Q: A tryptophan, flanked by other aromatic residues, stands out in a helical patch of the bacterial enzyme 4-carboxymuconolactone decarboxylase. That enzyme is the target, and the binder is a nanobody, with both chains numbered sequentially.

The target's sequence is: MVTRKEFSPRDRSLITITALISTASFEQLQYHMSKAKENGLTKDEVVEAITQLAFYVGWPKAWSAFSAAQEVYKED

The nanobody starts as: QVQLVESGGGLVQPGGSLRLSCAASGSDISFYANGWYRQAPGKQRELVAHIFGAGITDYADSVKGRFTISRDNAKNTVYLQMNSLKPEDTAVYYCNENRMRPGSYEPYLSGRADSWGQGTQVTVSS

Predicted complex (target, then binder):
């Protein structure tokens, strides 16, 4: 596998979960947020990202994303 | 299972300051809406301040500019810094925690399960 250097796996995961939240694709969100955690996206970074997104995608989507994050990071 | 324990209340002269703390256990405050409420004798419990997300805050008009809500997620603790205290701030102060409900248009008021602390007395003597 060729490692692409423009984006780290963490940054790619952040982009992925951002897209899923924005499109309300919550069925897939928990899985990809788990991958983001494996790739180094911390609990504090996820909370910050979702808070930032809420101002653009609206709070209903943000609360759904917080619910997924709570499940993924419940052990942290 | 969620437990909230307030501390930091006391007697203070007008113009003074107090910092209230609310230590949470059984929940991770990072994912909840937290608030401070107060109740003076013979009055209804009223909102003082809310905090949620990565630090989104809202305040009652009567305390805006004088009180600051904050939280330390690493210590799982919510704070209320109260400056320029007035006799009308005399009350029992309660912290609470509200569940943020997925899909809600009322993010800090959408929860069904509330947890409340037992309260801490603040008295501002004239």
């Amino acid at each position: 596998m060729v490692t692409r250097k423009e984006f780290s796996p963490r940054d790619r995961s952040l982009i992925t979960i951002t897209a899923l939240i924005s499109t309300a694709s919550f069925e897939q969100l928990q899985y990809h947020m788990s991958k983001a955690k494996e790739n180094g996206l911390t609990k504090d970074e996820v909370v910050e990202a979702i808070t930032q997104l809420a101002f653009y995608v609206g709070w209903p989507k943000a609360w759904s994303a917080f619910s997924a994050a709570q499940e993924v990071y419940k052990e942290d | 299972q969620v437990q909230l324990v307030e501390s930091g209340g006391g007697l203070v002269q007008p113009g003074g300051s107090l910092r209230l703390s609310c230590a949470a256990s059984g929940s991770d405050i990072s994912f909840y809406a937290n608030g401070w409420y107060r109740q003076a004798p013979g009055k209804q419990r009223e909102l003082v301040a809310h905090i949620f997300g990565a630090g989104i805050t809202d305040y009652a008009d009567s305390v805006k500019g004088r009180f600051t809500i904050s939280r330390d997620n690493a210590k799982n603790t919510v704070y209320l810094q109260m400056n320029s205290l007035k006799p009308e701030d005399t009350a029992v102060y309660y912290c609470n925690e509200n569940r943020m409900r997925p899909g809600s248009y009322e993010p800090y008021l959408s929860g069904r399960a509330d947890s409340w602390g037992q309260g801490t007395q603040v008295t501002v003597s004239s």

How should I read what follows?

A: All structures and outcomes here are computational predictions, plausible but not measured in any experiment. Each candidate is compared with the parent, the best design so far. Mutations are always in the nanobody, and the residues they contact are the target's.

Q: What does F31L/Y108F do?

A: These CDR1 and CDR3 positions have no known contacts, since the starting design cannot be placed reliably on the target. The candidate ranks higher and becomes the parent. L31 lies against target K43, Q70 and Y73, with a backbone hydrogen bond to Q70, while F108 makes no lasting contact. Leucine probably fits that spot well, though neither mutation is tested alone.

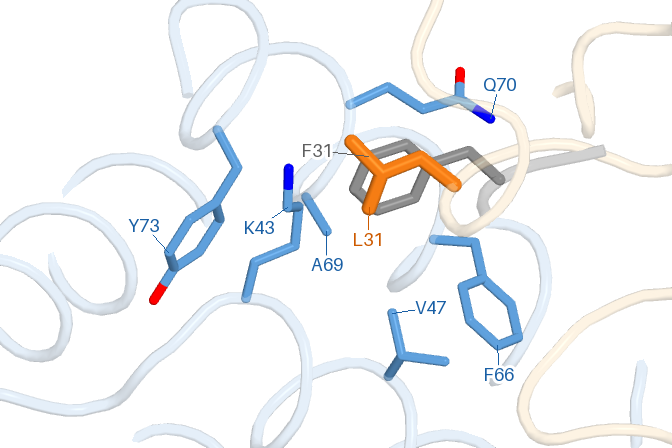
F31L is shown near target K43, Q70 and Y73, with the old side chain gray, the new one orange and target residues blue. Only one of the repeated predictions is pictured each time, with dashes for its possible hydrogen bonds; some don't hold up in repeat predictions, and the text doesn't count them.

Q: And M100G/P102T/G103V/S104M, in CDR3?

A: M100 rests on target W63 and F66, P102 on S64 and S67, G103's backbone hydrogen-bonds to S64, and S104 grazes W63. This ranks far lower, with no dependable placement. Removing methionine's side chain while replacing proline and glycine may cost both packing and loop shape.

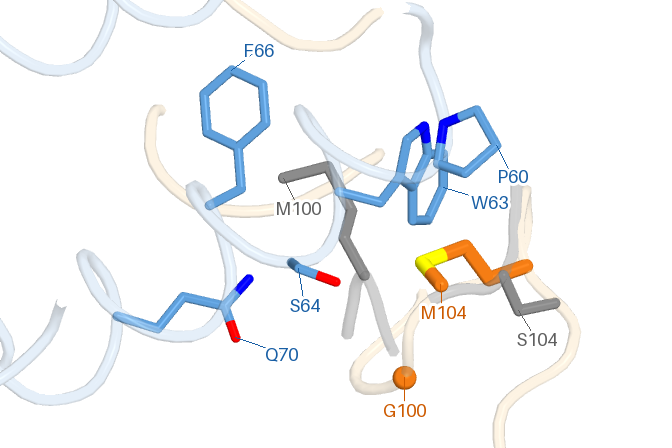
M100G and S104M are overlaid on the parent's pose near target W63 and F66.

Q: What about M100T/Y105W?

A: M100 covers target W63 and F66, and Y105 meets W59 and W63. The result is a much poorer predicted binder whose position is uncertain. Threonine may be too short, or tryptophan too bulky.

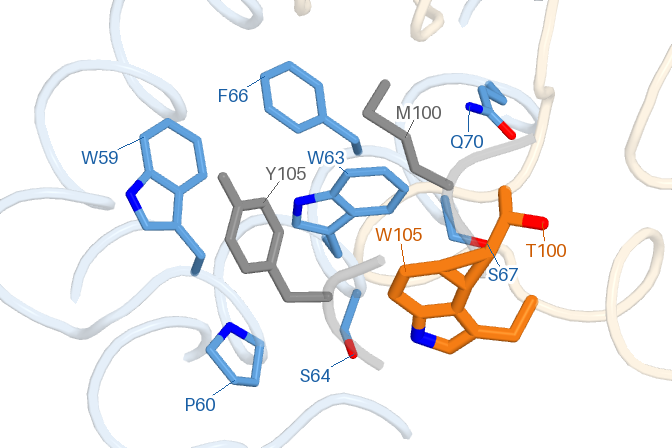
Y105W and M100T are overlaid on the parent's pose near target W59, W63 and F66.

Q: How does N34H/M100P fare?

A: N34, in CDR1, has no regular partner, while M100 sits on target W63 and F66. It ranks much lower, and no clear arrangement emerges. Proline could distort CDR3, but histidine may share the blame.

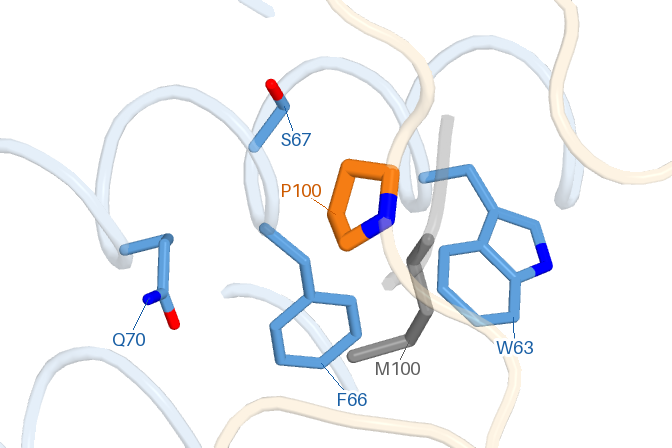
M100P is shown near target W63, F66, S67 and Q70.

Q: Take F52I/M100P/S104G/F108G.

A: F52, in CDR2, leans on target W59, M100 on W63 and F66, S104 brushes W63, and F108 has no steady partner. The candidate ranks lower. I52 keeps W59, P100 adds S67 and Q70, and binder R99 reaches Q70. However, L31 loses Y73 and its hydrogen bond to Q70, and P102 loses S67, which may outweigh the gains.

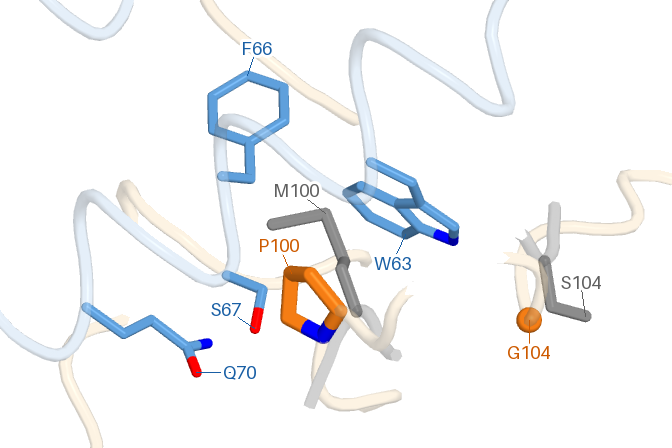
M100P and S104G are shown near target W63, F66, S67 and Q70.

Q: What happens with L31M/Y32M/R101D/Y105H?

A: L31 contacts target K43, Q70 and Y73, Y32 lies on Q70, R101 skims W63, and Y105 meets W59 and W63. This is a poorer predicted binder, without a reliable position. CDR1 and CDR3 change together, so the cause is unclear.

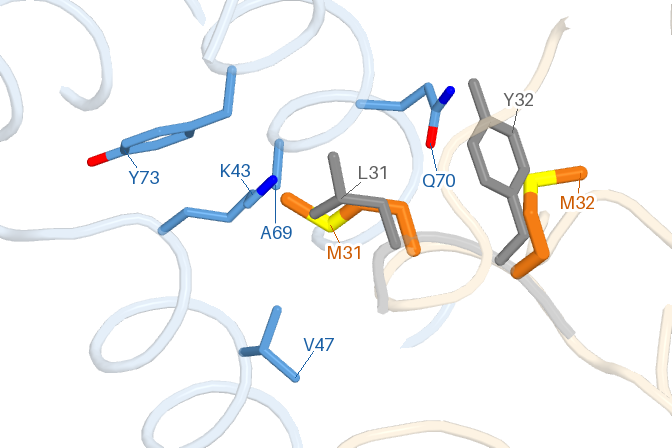
L31M and Y32M are shown near target K43, Q70 and Y73.

Q: What does A54T do alone?

A: The binder's A54, in CDR2, nestles against target E48 and T51, with a backbone hydrogen bond to T51. The candidate falls far lower in rank and cannot be placed with confidence. A branched side chain may not fit as this parent's loop sits.

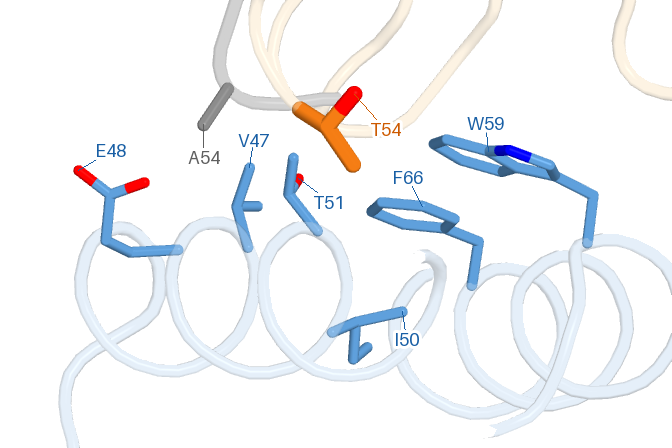
A54T is overlaid on the parent's pose near target V47, E48 and T51.

Q: And S30M/F52G/S104Y/Y105F?

A: S30 grazes target K43 and V47, F52 rests on W59, S104 brushes W63, and Y105 contacts both tryptophans. It ranks far lower, with no settled arrangement. Losing the ring at 52 is one plausible cause.

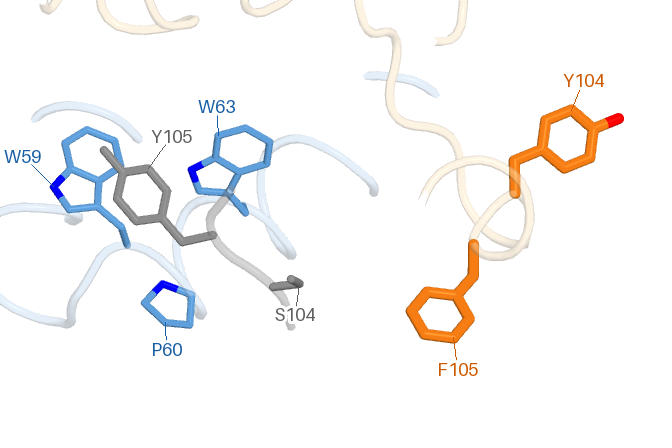
Y105F and S104Y are overlaid on the parent's pose near target W59, P60 and W63.

Q: What about M100P by itself?

A: Methionine lies across target W63 and F66. Replacing it gives a poorer predicted binder. Proline keeps both and adds S67, but elsewhere L31 loses Y73, P102 loses S67 and Y105 loses W59. The rigid ring probably shifts the loop and unsettles the wider interface.

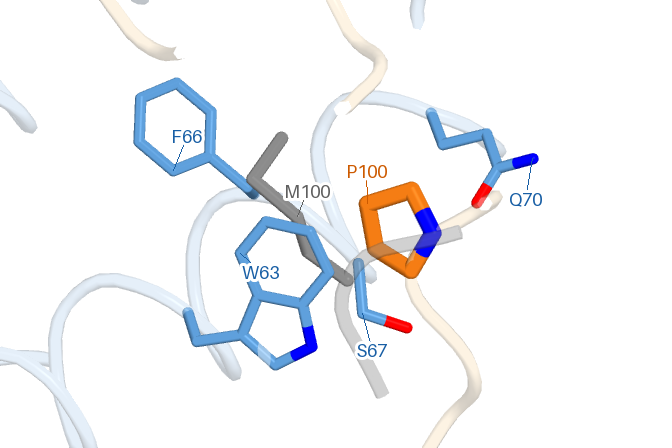
M100P is shown near target W63, F66 and S67.

Q: How does G53V/I56L/G103I/Y105K fare?

A: In CDR2, G53 lightly touches target V47, T51 and F66, and I56 sits on T51, F55 and W59. G103 hydrogen-bonds to S64, and Y105 meets W59 and W63. The candidate ranks much lower, its placement unresolved. Branched residues may crowd the glycine positions, and lysine is a poor substitute for an aromatic ring.

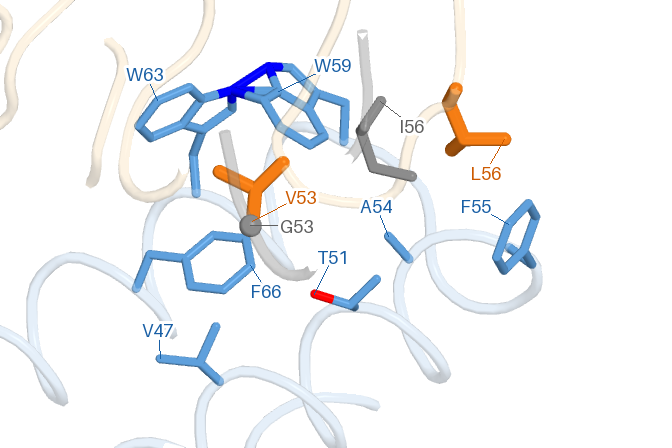
G53V and I56L are shown near target V47, T51, F55 and W59.

Q: What does F52D do?

A: F52's ring lies against target W59. This is a far poorer predicted binder, with no trustworthy position. Aspartate likely removes hydrophobic contact and puts a charge where water cannot easily reach it.

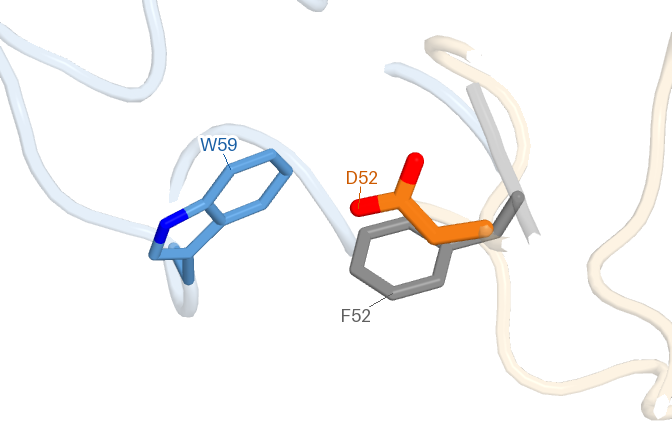
F52D is overlaid on the parent's pose beside target W59.

Q: And I56L alone?

A: I56 contacts target T51, F55 and W59. The candidate ranks far higher and is the new parent. Leucine keeps those partners and adds target A54. Binder F52 gains A62 and F66, and N98 gains W63, although the binder's A54 leaves E48. Moving the branch one carbon outward seems to let CDR2 seat more snugly, which suggests the other mutations spoiled the earlier candidate carrying I56L.

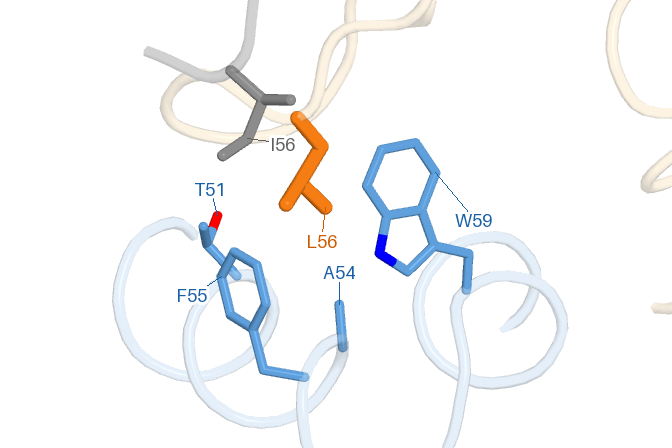
I56L is shown near target T51, A54, F55 and W59.

Q: What happens with Y32P/L56S/P102K/G103E?

A: Y32 rests on target Q70, L56 on T51, A54, F55 and W59, and P102 on S67, while G103 hydrogen-bonds to S64. It ranks far lower, and its placement becomes doubtful. Serine probably leaves leucine's space unfilled, and the other mutations may reshape their loops.

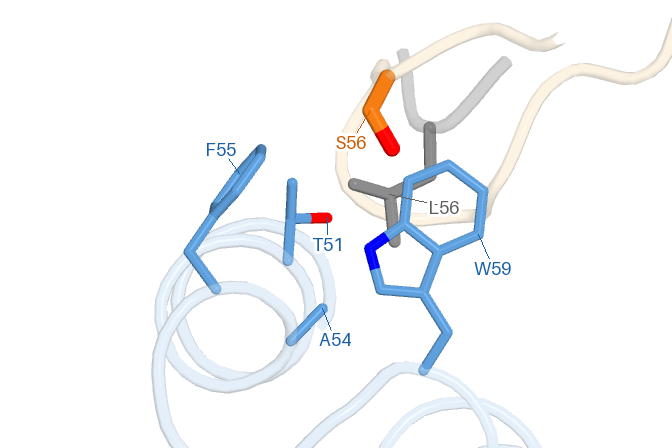
L56S is overlaid on the parent's pose near target T51, A54, F55 and W59.

Q: Take Y32W/F52M/G53E/L56Y.

A: Y32 meets target Q70, and F52 now spans W59, A62, W63 and F66. G53 skims V47, T51 and F66, and L56 lies among T51, A54, F55 and W59. The result is a much poorer predicted binder with no clear position. Glutamate and tyrosine may overfill the space around CDR2.

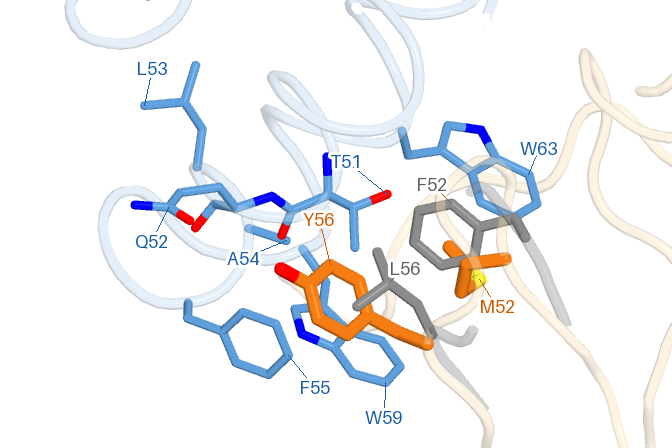
L56Y and F52M are overlaid on the parent's pose near target F55, W59 and W63.

Q: What about M100P/P107G?

A: M100 covers target W63 and F66, and P107 has no lasting contact. This ranks much lower, without a dependable arrangement. Proline at 100 was already unfavorable alone in the earlier parent, and glycine at 107 may loosen CDR3.

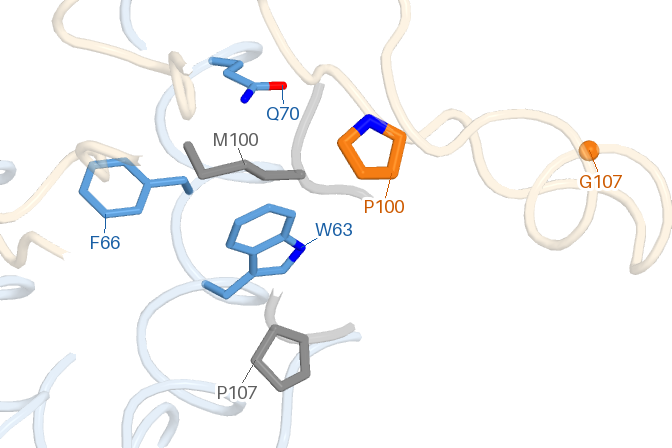
M100P and P107G are overlaid on the parent's pose near target W63, F66 and Q70.

Q: How does A54T/G55S/F108R/R112K fare?

A: The binder's A54 touches target T51 and hydrogen-bonds to it through the backbone, while the other three have no steady partners. The candidate ranks higher and takes over as parent. T54 keeps that bond, lies against V47 and E48, and hydrogen-bonds to E48. S55 grazes T51, binder L109 gains W63, and R108 and K112 make no regular contact. Since A54T alone ranked far lower before, threonine may need L56 or its companion mutations in order to fit.

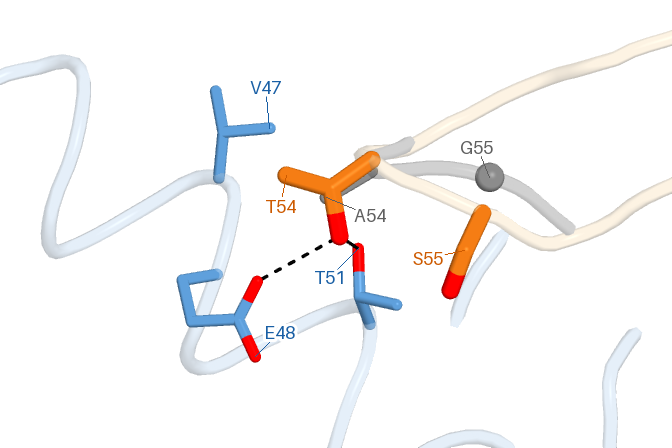
A54T and G55S are shown near target V47, E48 and T51.

Q: And S30M/S104A?

A: S30 brushes target K43, V47 and F66, and S104 now hydrogen-bonds to W63. The rank is essentially unchanged, so the parent stays. M30 settles against K43, D44 and V47, and binder R101 gains a backbone hydrogen bond to W63. But A104 only grazes W63 and binder D28 loses its packing against K43, so gains and losses may cancel.

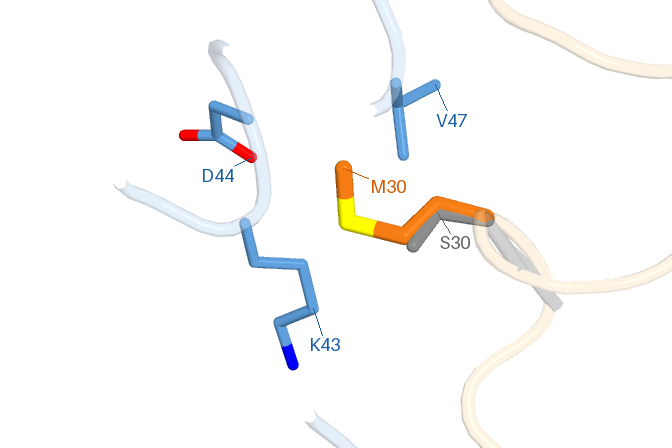
S30M is shown near target K43, D44 and V47.

Q: Which design is best overall?

A: The one carrying F31L/A54T/G55S/I56L/Y108R/R112K. It ranks far higher than the start, with a confidently predicted interface.

Its sequence is: QVQLVESGGGLVQPGGSLRLSCAASGSDISLYANGWYRQAPGKQRELVAHIFGTSLTDYADSVKGRFTISRDNAKNTVYLQMNSLKPEDTAVYYCNENRMRPGSYEPRLSGKADSWGQGTQVTVSS

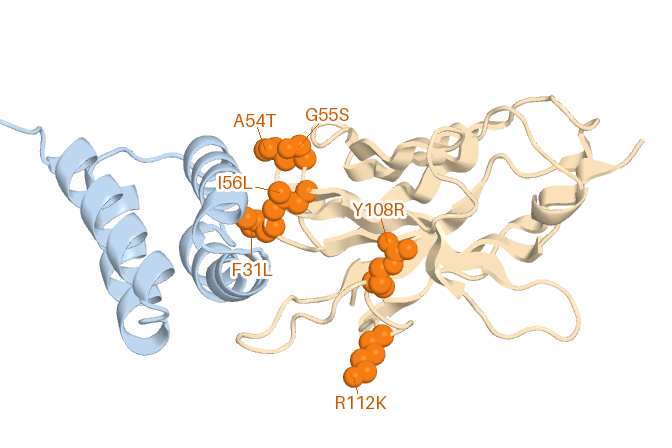
The final complex is shown with the target pale blue, the binder pale orange and side chains that differ from the start as orange spheres.

Q: What does this target want from a binder?

A: The predictions favor hydrophobic cover for the target's aromatic patch of F55, W59, W63 and F66. The binder supplies it with leucine at 56, aromatic rings at 52 and 105, and flexible methionine at 100. Leucine over isoleucine at 56 is the clearest single gain.

Around that core, they favor binder L31 against target Q70 and Y73, a salt bridge from D28 to target K43, and hydrogen bonds from G103 to target S64 and from S104 to target W63. Binder T54 suits target E48 and T51, but is favored only alongside L56 and the mutations that came with it.

They disfavor aspartate at 52 and proline at 100. Replacing the binder's G53, P102, G103 or Y105 also looks risky, though those positions only ever change in combination with others.